The binder covers a patch of strands and loops on a DUF2188 domain-containing protein from Caulobacter, in a sequence that may be one domain of the full protein. The patch is made up largely of nonpolar side chains, with a few charged ones among them. The binder is a nanobody (VHH) of 126 residues, numbered sequentially along the chain rather than by an antibody scheme. All structures and outcomes here are a model's predictions, and none comes from an experiment.

Target sequence: MSDAAHCQRIEIAHVPDGWVVTEDGRLAGFFDSAETAYKRALAICGELFERGVPSRVYELPALA

Starting binder sequence: EVQLVESGGGLVQAGDSLRLSCTASGRDISNFDMAWFRQAPGKEREFVSVIKRVLRKTDYADSVRGRFSISADSAKNTVYLQMNSLKPEDTAVYYCAVSERFSRALRMPPSSYDHWGQGTQVTVSS

Computed backbone of the complex, before any changes:
């Protein structure tokens, strides 16, 4: 059993006009601030936890 | 459920212009990536243009760059492809597609697009 198969990937990325949150690569929200994006990501994690689904939040790295 | 409807295709002569429209229903797609692909008889479906809404970027296949322009009207949930200086080589069925995925890549393979229109025929006679 793969840990990756059990763990939902929640990503936060900075984009030209704000911040995007994704859930397994799909858009889960677009926000004006990092604070609201992180709050959304944590809310998704909490919902998954209540259903017994582990998750991890990743902030995508800044481009060099 | 997202449904895409293309319109604006037709038969024109070389040098003419056409504007294709792709209207979405079922969901607001204003933050999703939208692309045009085309397929001529006996050829593989090929990329034409993309508008990446969240990244605020567009891209074009080299064969259409400078002649085609992609744009969007969020109020109408519609994406357009303005095709100027049409050539017989542009003859194809044109498809619009939308992806709910986020990617920093400008171009995505057709398999990355979740919803497709049924296509509109563009025929350019010489």
């Amino acid at each position: 059993m793969s840990d990756a198969a059990h763990c939902q990937r929640i990503e936060i990325a900075h984009v030209p006009d704000g911040w995007v949150v994704t859930e397994d690569g799909r858009l889960a929200g677009f926000f004006d601030s990092a604070e609201t994006a992180y709050k959304r990501a944590l809310a998704i994690c909490g919902e998954l936890f209540e259903r017994g689904v582990p998750s991890r939040v990743y902030e995508l790295p800044a481009l060099a | 459920e997202v449904q895409l409807v293309e319109s604006g295709g037709g038969l024109v002569q070389a040098g003419d212009s056409l504007r294709l429209s792709c209207t979405a229903s079922g969901r607001d797609i204003s933050n999703f990536d939208m692309a045009w692909f085309r397929q001529a008889p006996g050829k593989e479906r090929e990329f034409v243009s993309v508008i990446k809404r969240v990244l605020r970027k567009t891209d074009y296949a080299d064969s259409v760059r400078g002649r085609f322009s992609i744009s969007a009207d969020s109020a109408k949930n519609t994406v357009y492809l303005q095709m100027n200086s049409l050539k017989p080589e542009d003859t194809a069925v044109y498809y619009c597609a939308v992806s709910e995925r986020f990617s920093r890549a400008l171009r995505m393979p057709p398999s990355s697009y979740d919803h497709w229109g049924q296509g509109t025929q563009v025929t350019v006679s010489s």

In the starting complex, the binder's F32 in CDR1 lies against target L27. In CDR2, V54 rests on target V15 and F30, and R56 forms a salt bridge with target D17. CDR3 supplies E100, R101 and D114 around target R26, with F102 and R104 further along the loop. Every mutation is in the binder, and each step is compared with the baseline, the best design up to that point.

The first step, F102->S, is predicted to destabilize the complex severely. F102 covers target V15, V20 and T22 and makes a backbone hydrogen bond with target G25, whereas the serine variant cannot be placed on the target with confidence. A small polar side chain probably leaves too much of this nonpolar surface uncovered.

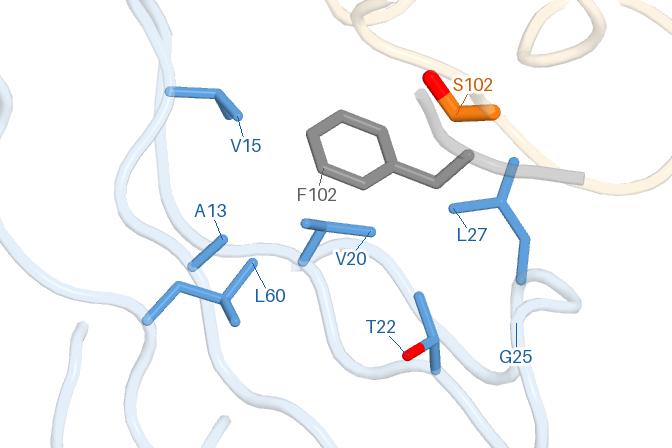
F102->S laid onto the earlier pose near target V15, V20, T22 and G25, with the old side chain in gray, the new one in orange and target residues in blue. The close-ups each come from a single predicted structure, whose polar contacts are dashed; only those that persist from model to model count as bonds in the text.

With F32->Y, predicted stability is essentially unchanged. Both rings lie against target L27, and the added hydroxyl finds no partner on the target. The baseline keeps F32.

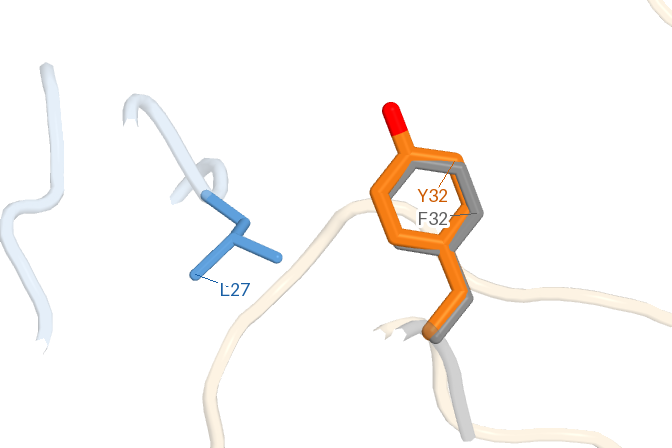
F32->Y beside target L27.

Together, F32->L and R101->N are predicted to destabilize the complex. In the baseline, F32 contacts target L27 and R101 sits near the like charge of target R26. The variant removes that charge but has no reliable pose, so its contacts cannot be read and neither mutation can be singled out. Both are discarded.

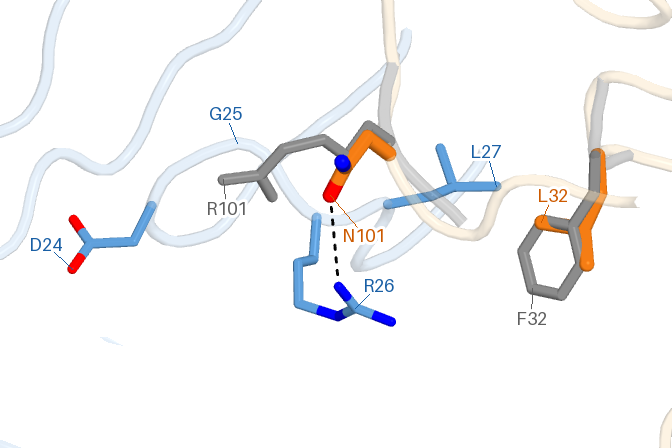
F32->L and R101->N near target D24, G25, R26 and L27.

The pair V54->L and R101->L is predicted to stabilize the complex. In CDR2, the longer leucine keeps the contact with target F30 and trades target V15 for L27. In CDR3, L101 lies against target R26, whose long aliphatic stem can accommodate a nonpolar neighbor, and the two positive charges no longer meet. Better packing and reduced repulsion are both plausible, but their shares cannot be separated. Both leucines enter the baseline.

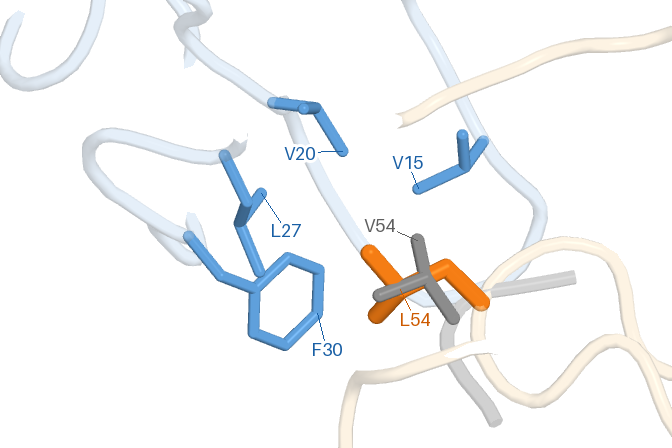
V54->L near target V15, V20, L27 and F30.

L55->Y, in CDR2, is predicted to destabilize the complex. L55 only grazes target V15 and P16, while the tyrosine settles against V15 and L63, and binder K57 also reaches L63. However, binder R104 loses its contact with target L60 and its hydrogen bond to the backbone of target P61, resting against P61 instead. The bulky ring may disturb R104 at a cost that the new contacts do not repay, and L55 stays.

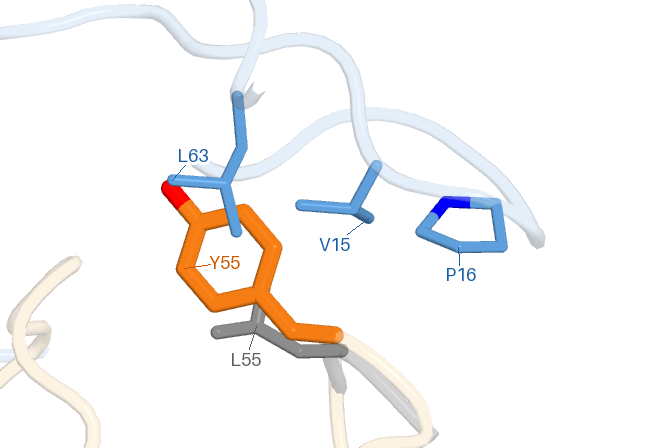
L55->Y near target V15, P16 and L63.

The CDR3 mutation D114->Q makes no appreciable difference to predicted stability. The salt bridge with target R26 gives way to a glancing contact, and binder F102 loses a contact with target A13. The bridge appears to contribute little, as often happens when water competes for the charges. D114 is retained.

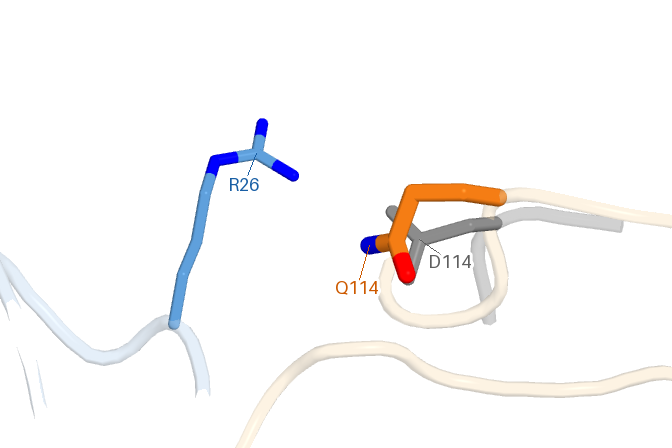
D114->Q beside target R26.

A large destabilization is predicted for F102->R. The baseline phenylalanine covers target A13, V15, V20 and T22, and the arginine variant has no dependable pose. Arginine is long enough to reach this surface but brings a charge to it. Taken with the serine result, this suggests that the site needs nonpolar bulk.

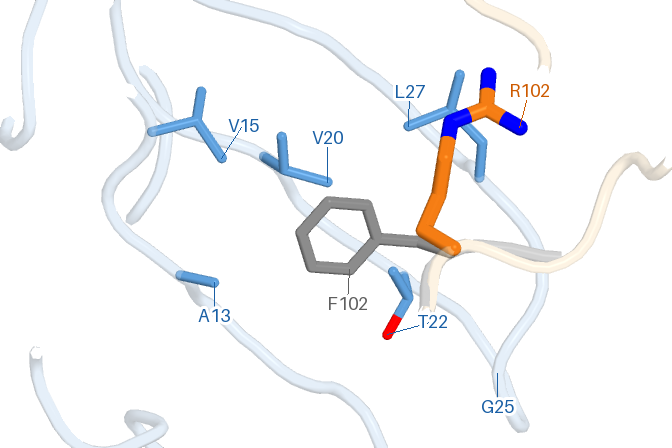
F102->R laid onto the earlier pose near target A13, V15, V20, T22, G25 and L27.

F102->W is predicted to stabilize the complex. Tryptophan preserves the contacts with target A13, V15, V20 and T22 and the backbone hydrogen bond with G25, and it extends to target L27. Binder E100 also gains a salt bridge with target R26. The broader ring probably covers the nonpolar surface more completely, which fits the results for serine and arginine. W102 joins the baseline.

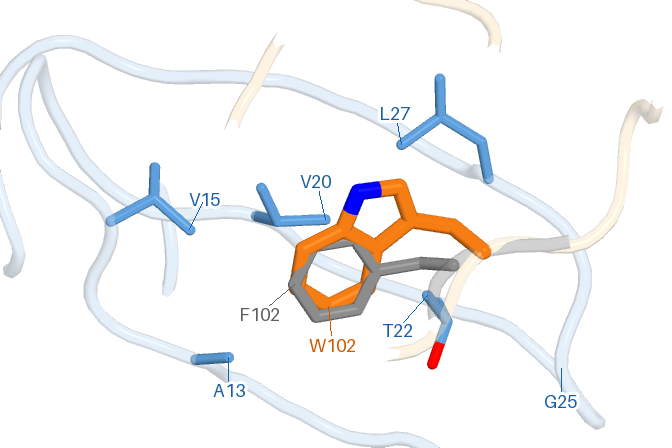
F102->W among target A13, V15, V20, T22, G25 and L27.

For R104->Y, the predicted complex is about as stable as the baseline. R104 lies along target L60 and L63 and hydrogen bonds to the backbone of P61. The tyrosine keeps L60, exchanges L63 for A13 and bonds to the backbone of target H14 instead. Elsewhere, binder L101 gains contact with target G25, and binder R56 stops packing against D17. One set of contacts seems to substitute for the other, so a positive charge is apparently not essential here. R104 remains.

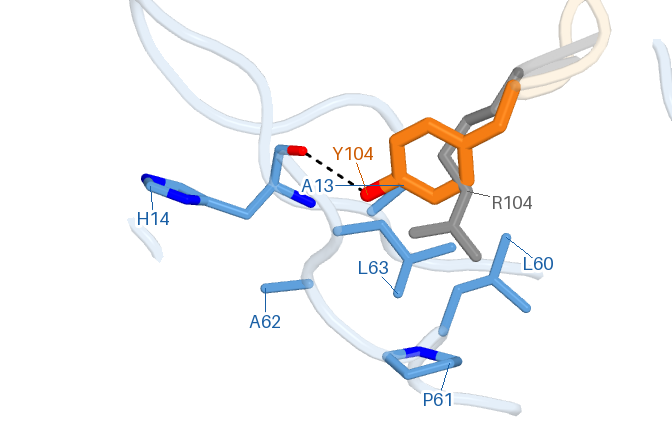
R104->Y near target A13, H14, L60, P61 and L63.

D114->T is neutral in the prediction. Threonine gives up the salt bridge with target R26 and makes no persistent contact of its own, while binder L101 picks up target G25. As with glutamine, the bridge looks dispensable, though the baseline keeps D114.

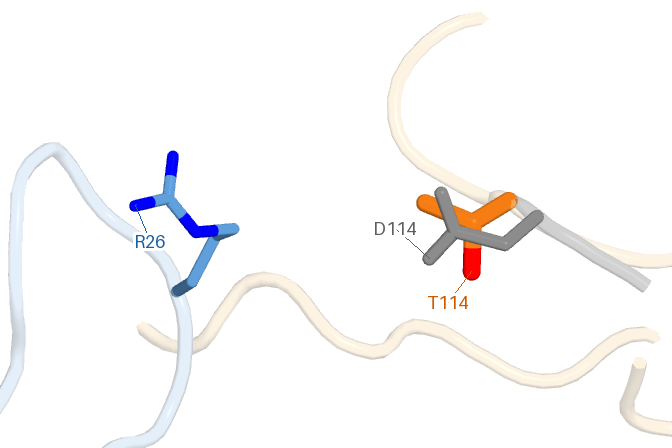
D114->T near target R26.

Combining N31->K with L101->R leaves predicted stability roughly where it was. In CDR1, N31 only brushes target L27 and F30, whereas the lysine rests against F30. The restored R101 again approaches the like charge of target R26, but it also lies against G25 and R26 and hydrogen bonds to the backbone of target D24. Binder R56 loses its packing against D17. Gains and losses may cancel, and a positive charge at 101 is evidently tolerable in this combination. Neither mutation is carried forward.

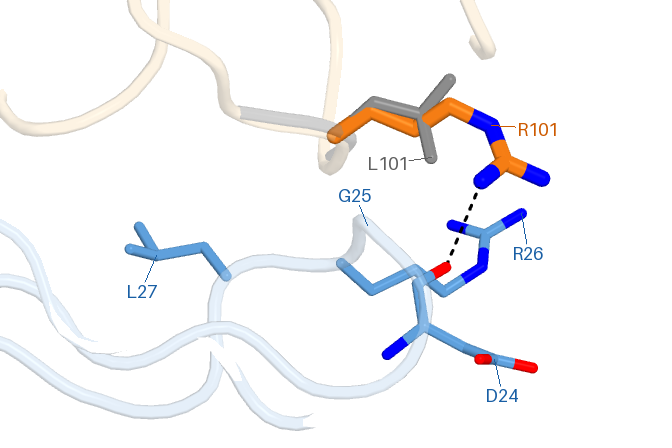
L101->R near target D24, G25, R26 and L27.

R104->V is predicted to destabilize the complex. Valine retains the contact with target L63 but loses both L60 and the hydrogen bond to the P61 backbone. Its short, branched side chain probably lacks the reach of arginine or tyrosine, and it has no polar group to offer the backbone. The mutation is dropped.

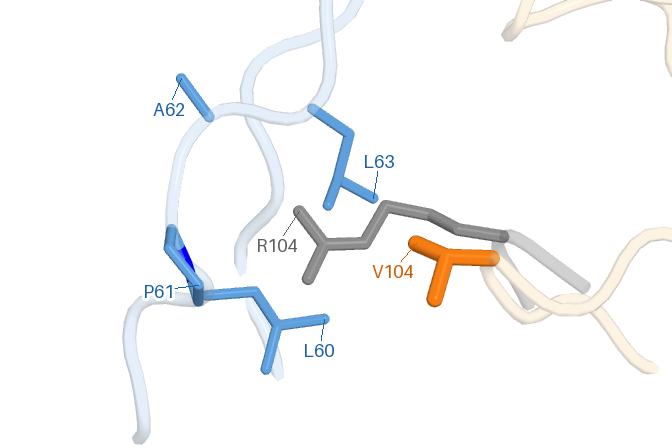
R104->V near target L60, P61, A62 and L63.

When L55->Y is paired with R104->G, the predicted destabilization is large. In the baseline, L55 skims target V15 and P16 while R104 engages L60, P61 and L63. No trustworthy pose emerges for the variant. L55->Y was already unfavorable on an earlier baseline, and glycine may add to the damage by removing the side chain at 104 and loosening CDR3, although it is not tested alone. Neither is kept.

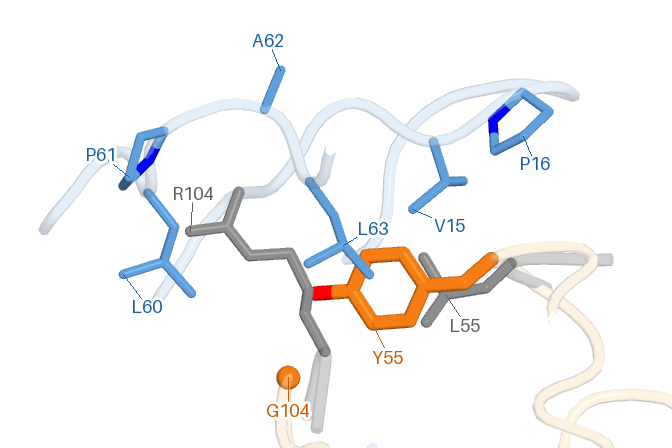
L55->Y and R104->G near target V15, P16, L60, P61 and L63.

R104->K is predicted to make the complex less stable. Lysine preserves the charge, the hydrogen bond to the backbone of target P61 and the contact with L63, but it loses L60. Binder R56 also stops packing against target D17. Arginine and tyrosine both reach L60, whereas valine and lysine do not, which suggests that a long side chain with a flat end matters more than charge. The baseline keeps R104.

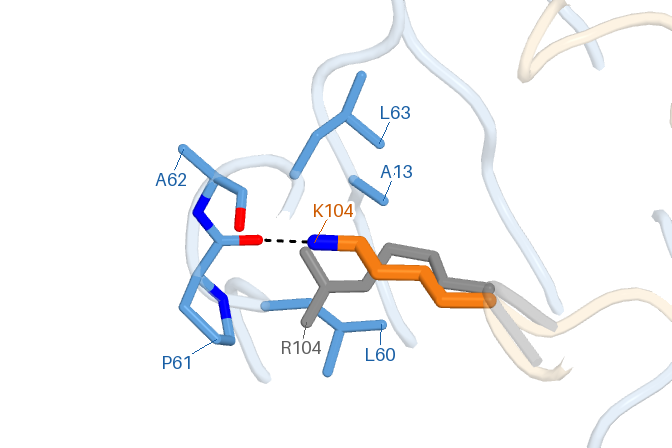
R104->K near target A13, L60, P61 and L63.

The prediction for A105->D shows no meaningful change in stability. Neither residue at this CDR3 position holds a lasting contact with the target, which probably explains why the new charge is tolerated. Binder R56 again loses its packing against target D17, with no evident cost. A105 stays.

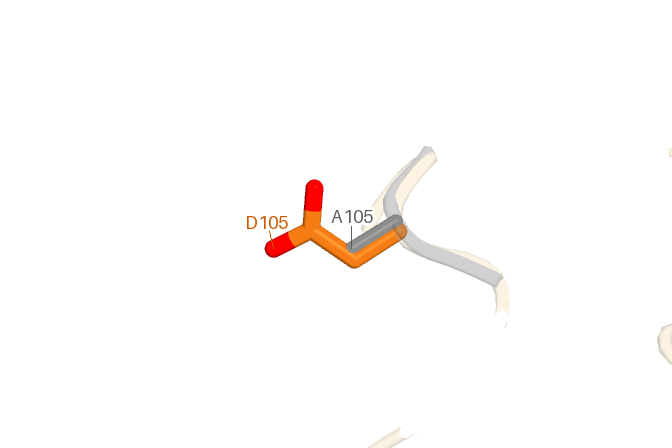
A105->D, with no target residue close enough to be drawn.

F32->N is predicted to stabilize the complex. The phenylalanine lies against target L27, which the asparagine hardly reaches. Binder N31 now rests on target F30 and binder L101 on G25, while L54 loses target L27 and E100 loses its salt bridge with R26. These contacts do not clearly explain the gain, although a smaller polar residue may let the neighboring loops settle differently. N32 becomes part of the baseline.

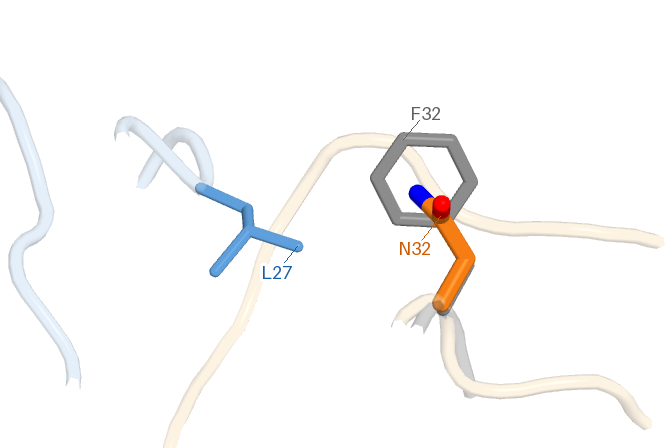
F32->N beside target L27.

Jointly, L55->T and L101->K are predicted to destabilize the complex strongly. Threonine grazes target V15 and P16 much as leucine does. Lysine keeps the contact with target G25 but replaces the packing against R26 with a close approach of like charges. Binder R104 also loses target L60 while gaining a hydrogen bond to the H14 backbone. Repulsion may contribute, but arginine at 101 was tolerated alongside K31, so charge alone is an incomplete explanation and T55 may share responsibility. Both mutations are discarded.

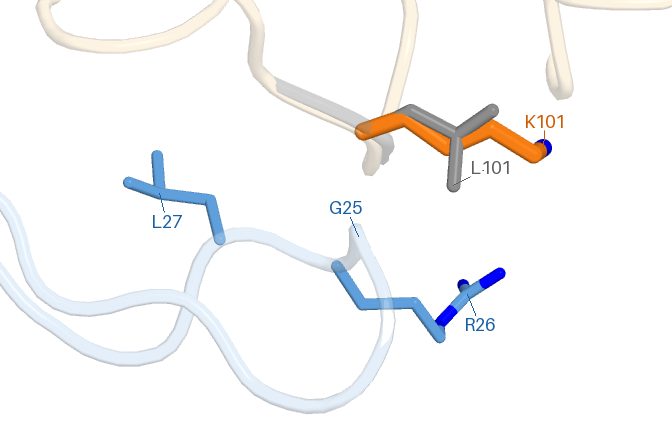
L101->K near target G25, R26 and L27.

E100->M neither stabilizes nor destabilizes the predicted complex to any clear degree. Like glutamate, methionine lies against target R26 and makes a backbone hydrogen bond with L27. The position seems to work through its main chain and the length of its side chain, with little need for a negative charge. E100 is retained.

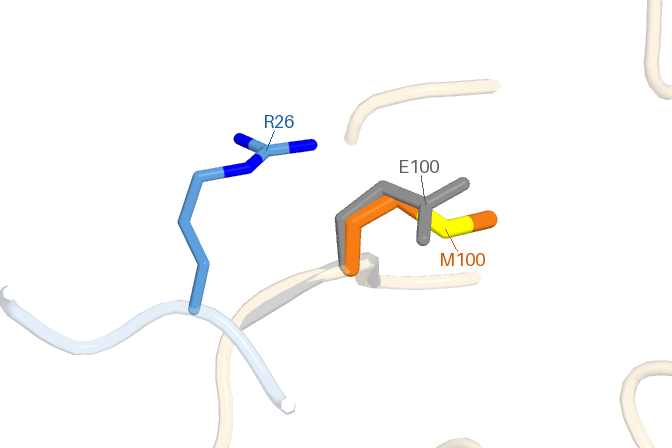
E100->M beside target R26.

The best design carries F32->N, V54->L, R101->L and F102->W. Its interface is modelled with confidence, and the complex is predicted to be far more stable than the starting one.

Final binder sequence: EVQLVESGGGLVQAGDSLRLSCTASGRDISNNDMAWFRQAPGKEREFVSVIKRLLRKTDYADSVRGRFSISADSAKNTVYLQMNSLKPEDTAVYYCAVSELWSRALRMPPSSYDHWGQGTQVTVSS

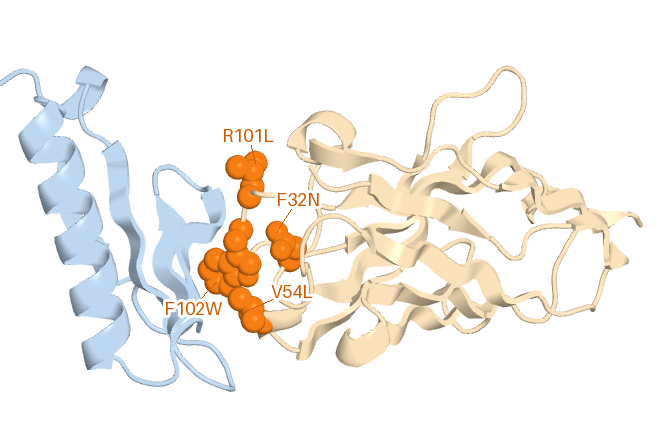
The whole final complex, with the target in pale blue, the binder in pale orange and the side chains that differ from the start as orange spheres.

On this target, the predictions favor above all a large aromatic residue at binder position 102, preferably tryptophan, covering target A13, V15, V20, T22 and L27. Backbone hydrogen bonds from binder 102 to target G25 and from binder 100 to target L27 accompany this contact. Position 104 calls for a long side chain that reaches target L60 and can bond to the nearby backbone, with arginine and tyrosine serving about equally. Leucines are favored as a pair at 54, against target V20 and F30, and at 101, against target G25 and R26. In CDR1, asparagine at 32 is preferred to phenylalanine and leaves N31 resting on target F30.

The acidic side chains at binder 100 and 114 can each be replaced without a predicted cost, and position 105 accepts aspartate. The salt bridge from binder R56 to target D17 persists in the final design, but no mutation tests its value. The predictions argue against serine or arginine at 102, valine or lysine at 104, and tyrosine at 55, especially with glycine at 104. They also disfavor leucine at 32 combined with asparagine at 101, and threonine at 55 combined with lysine at 101.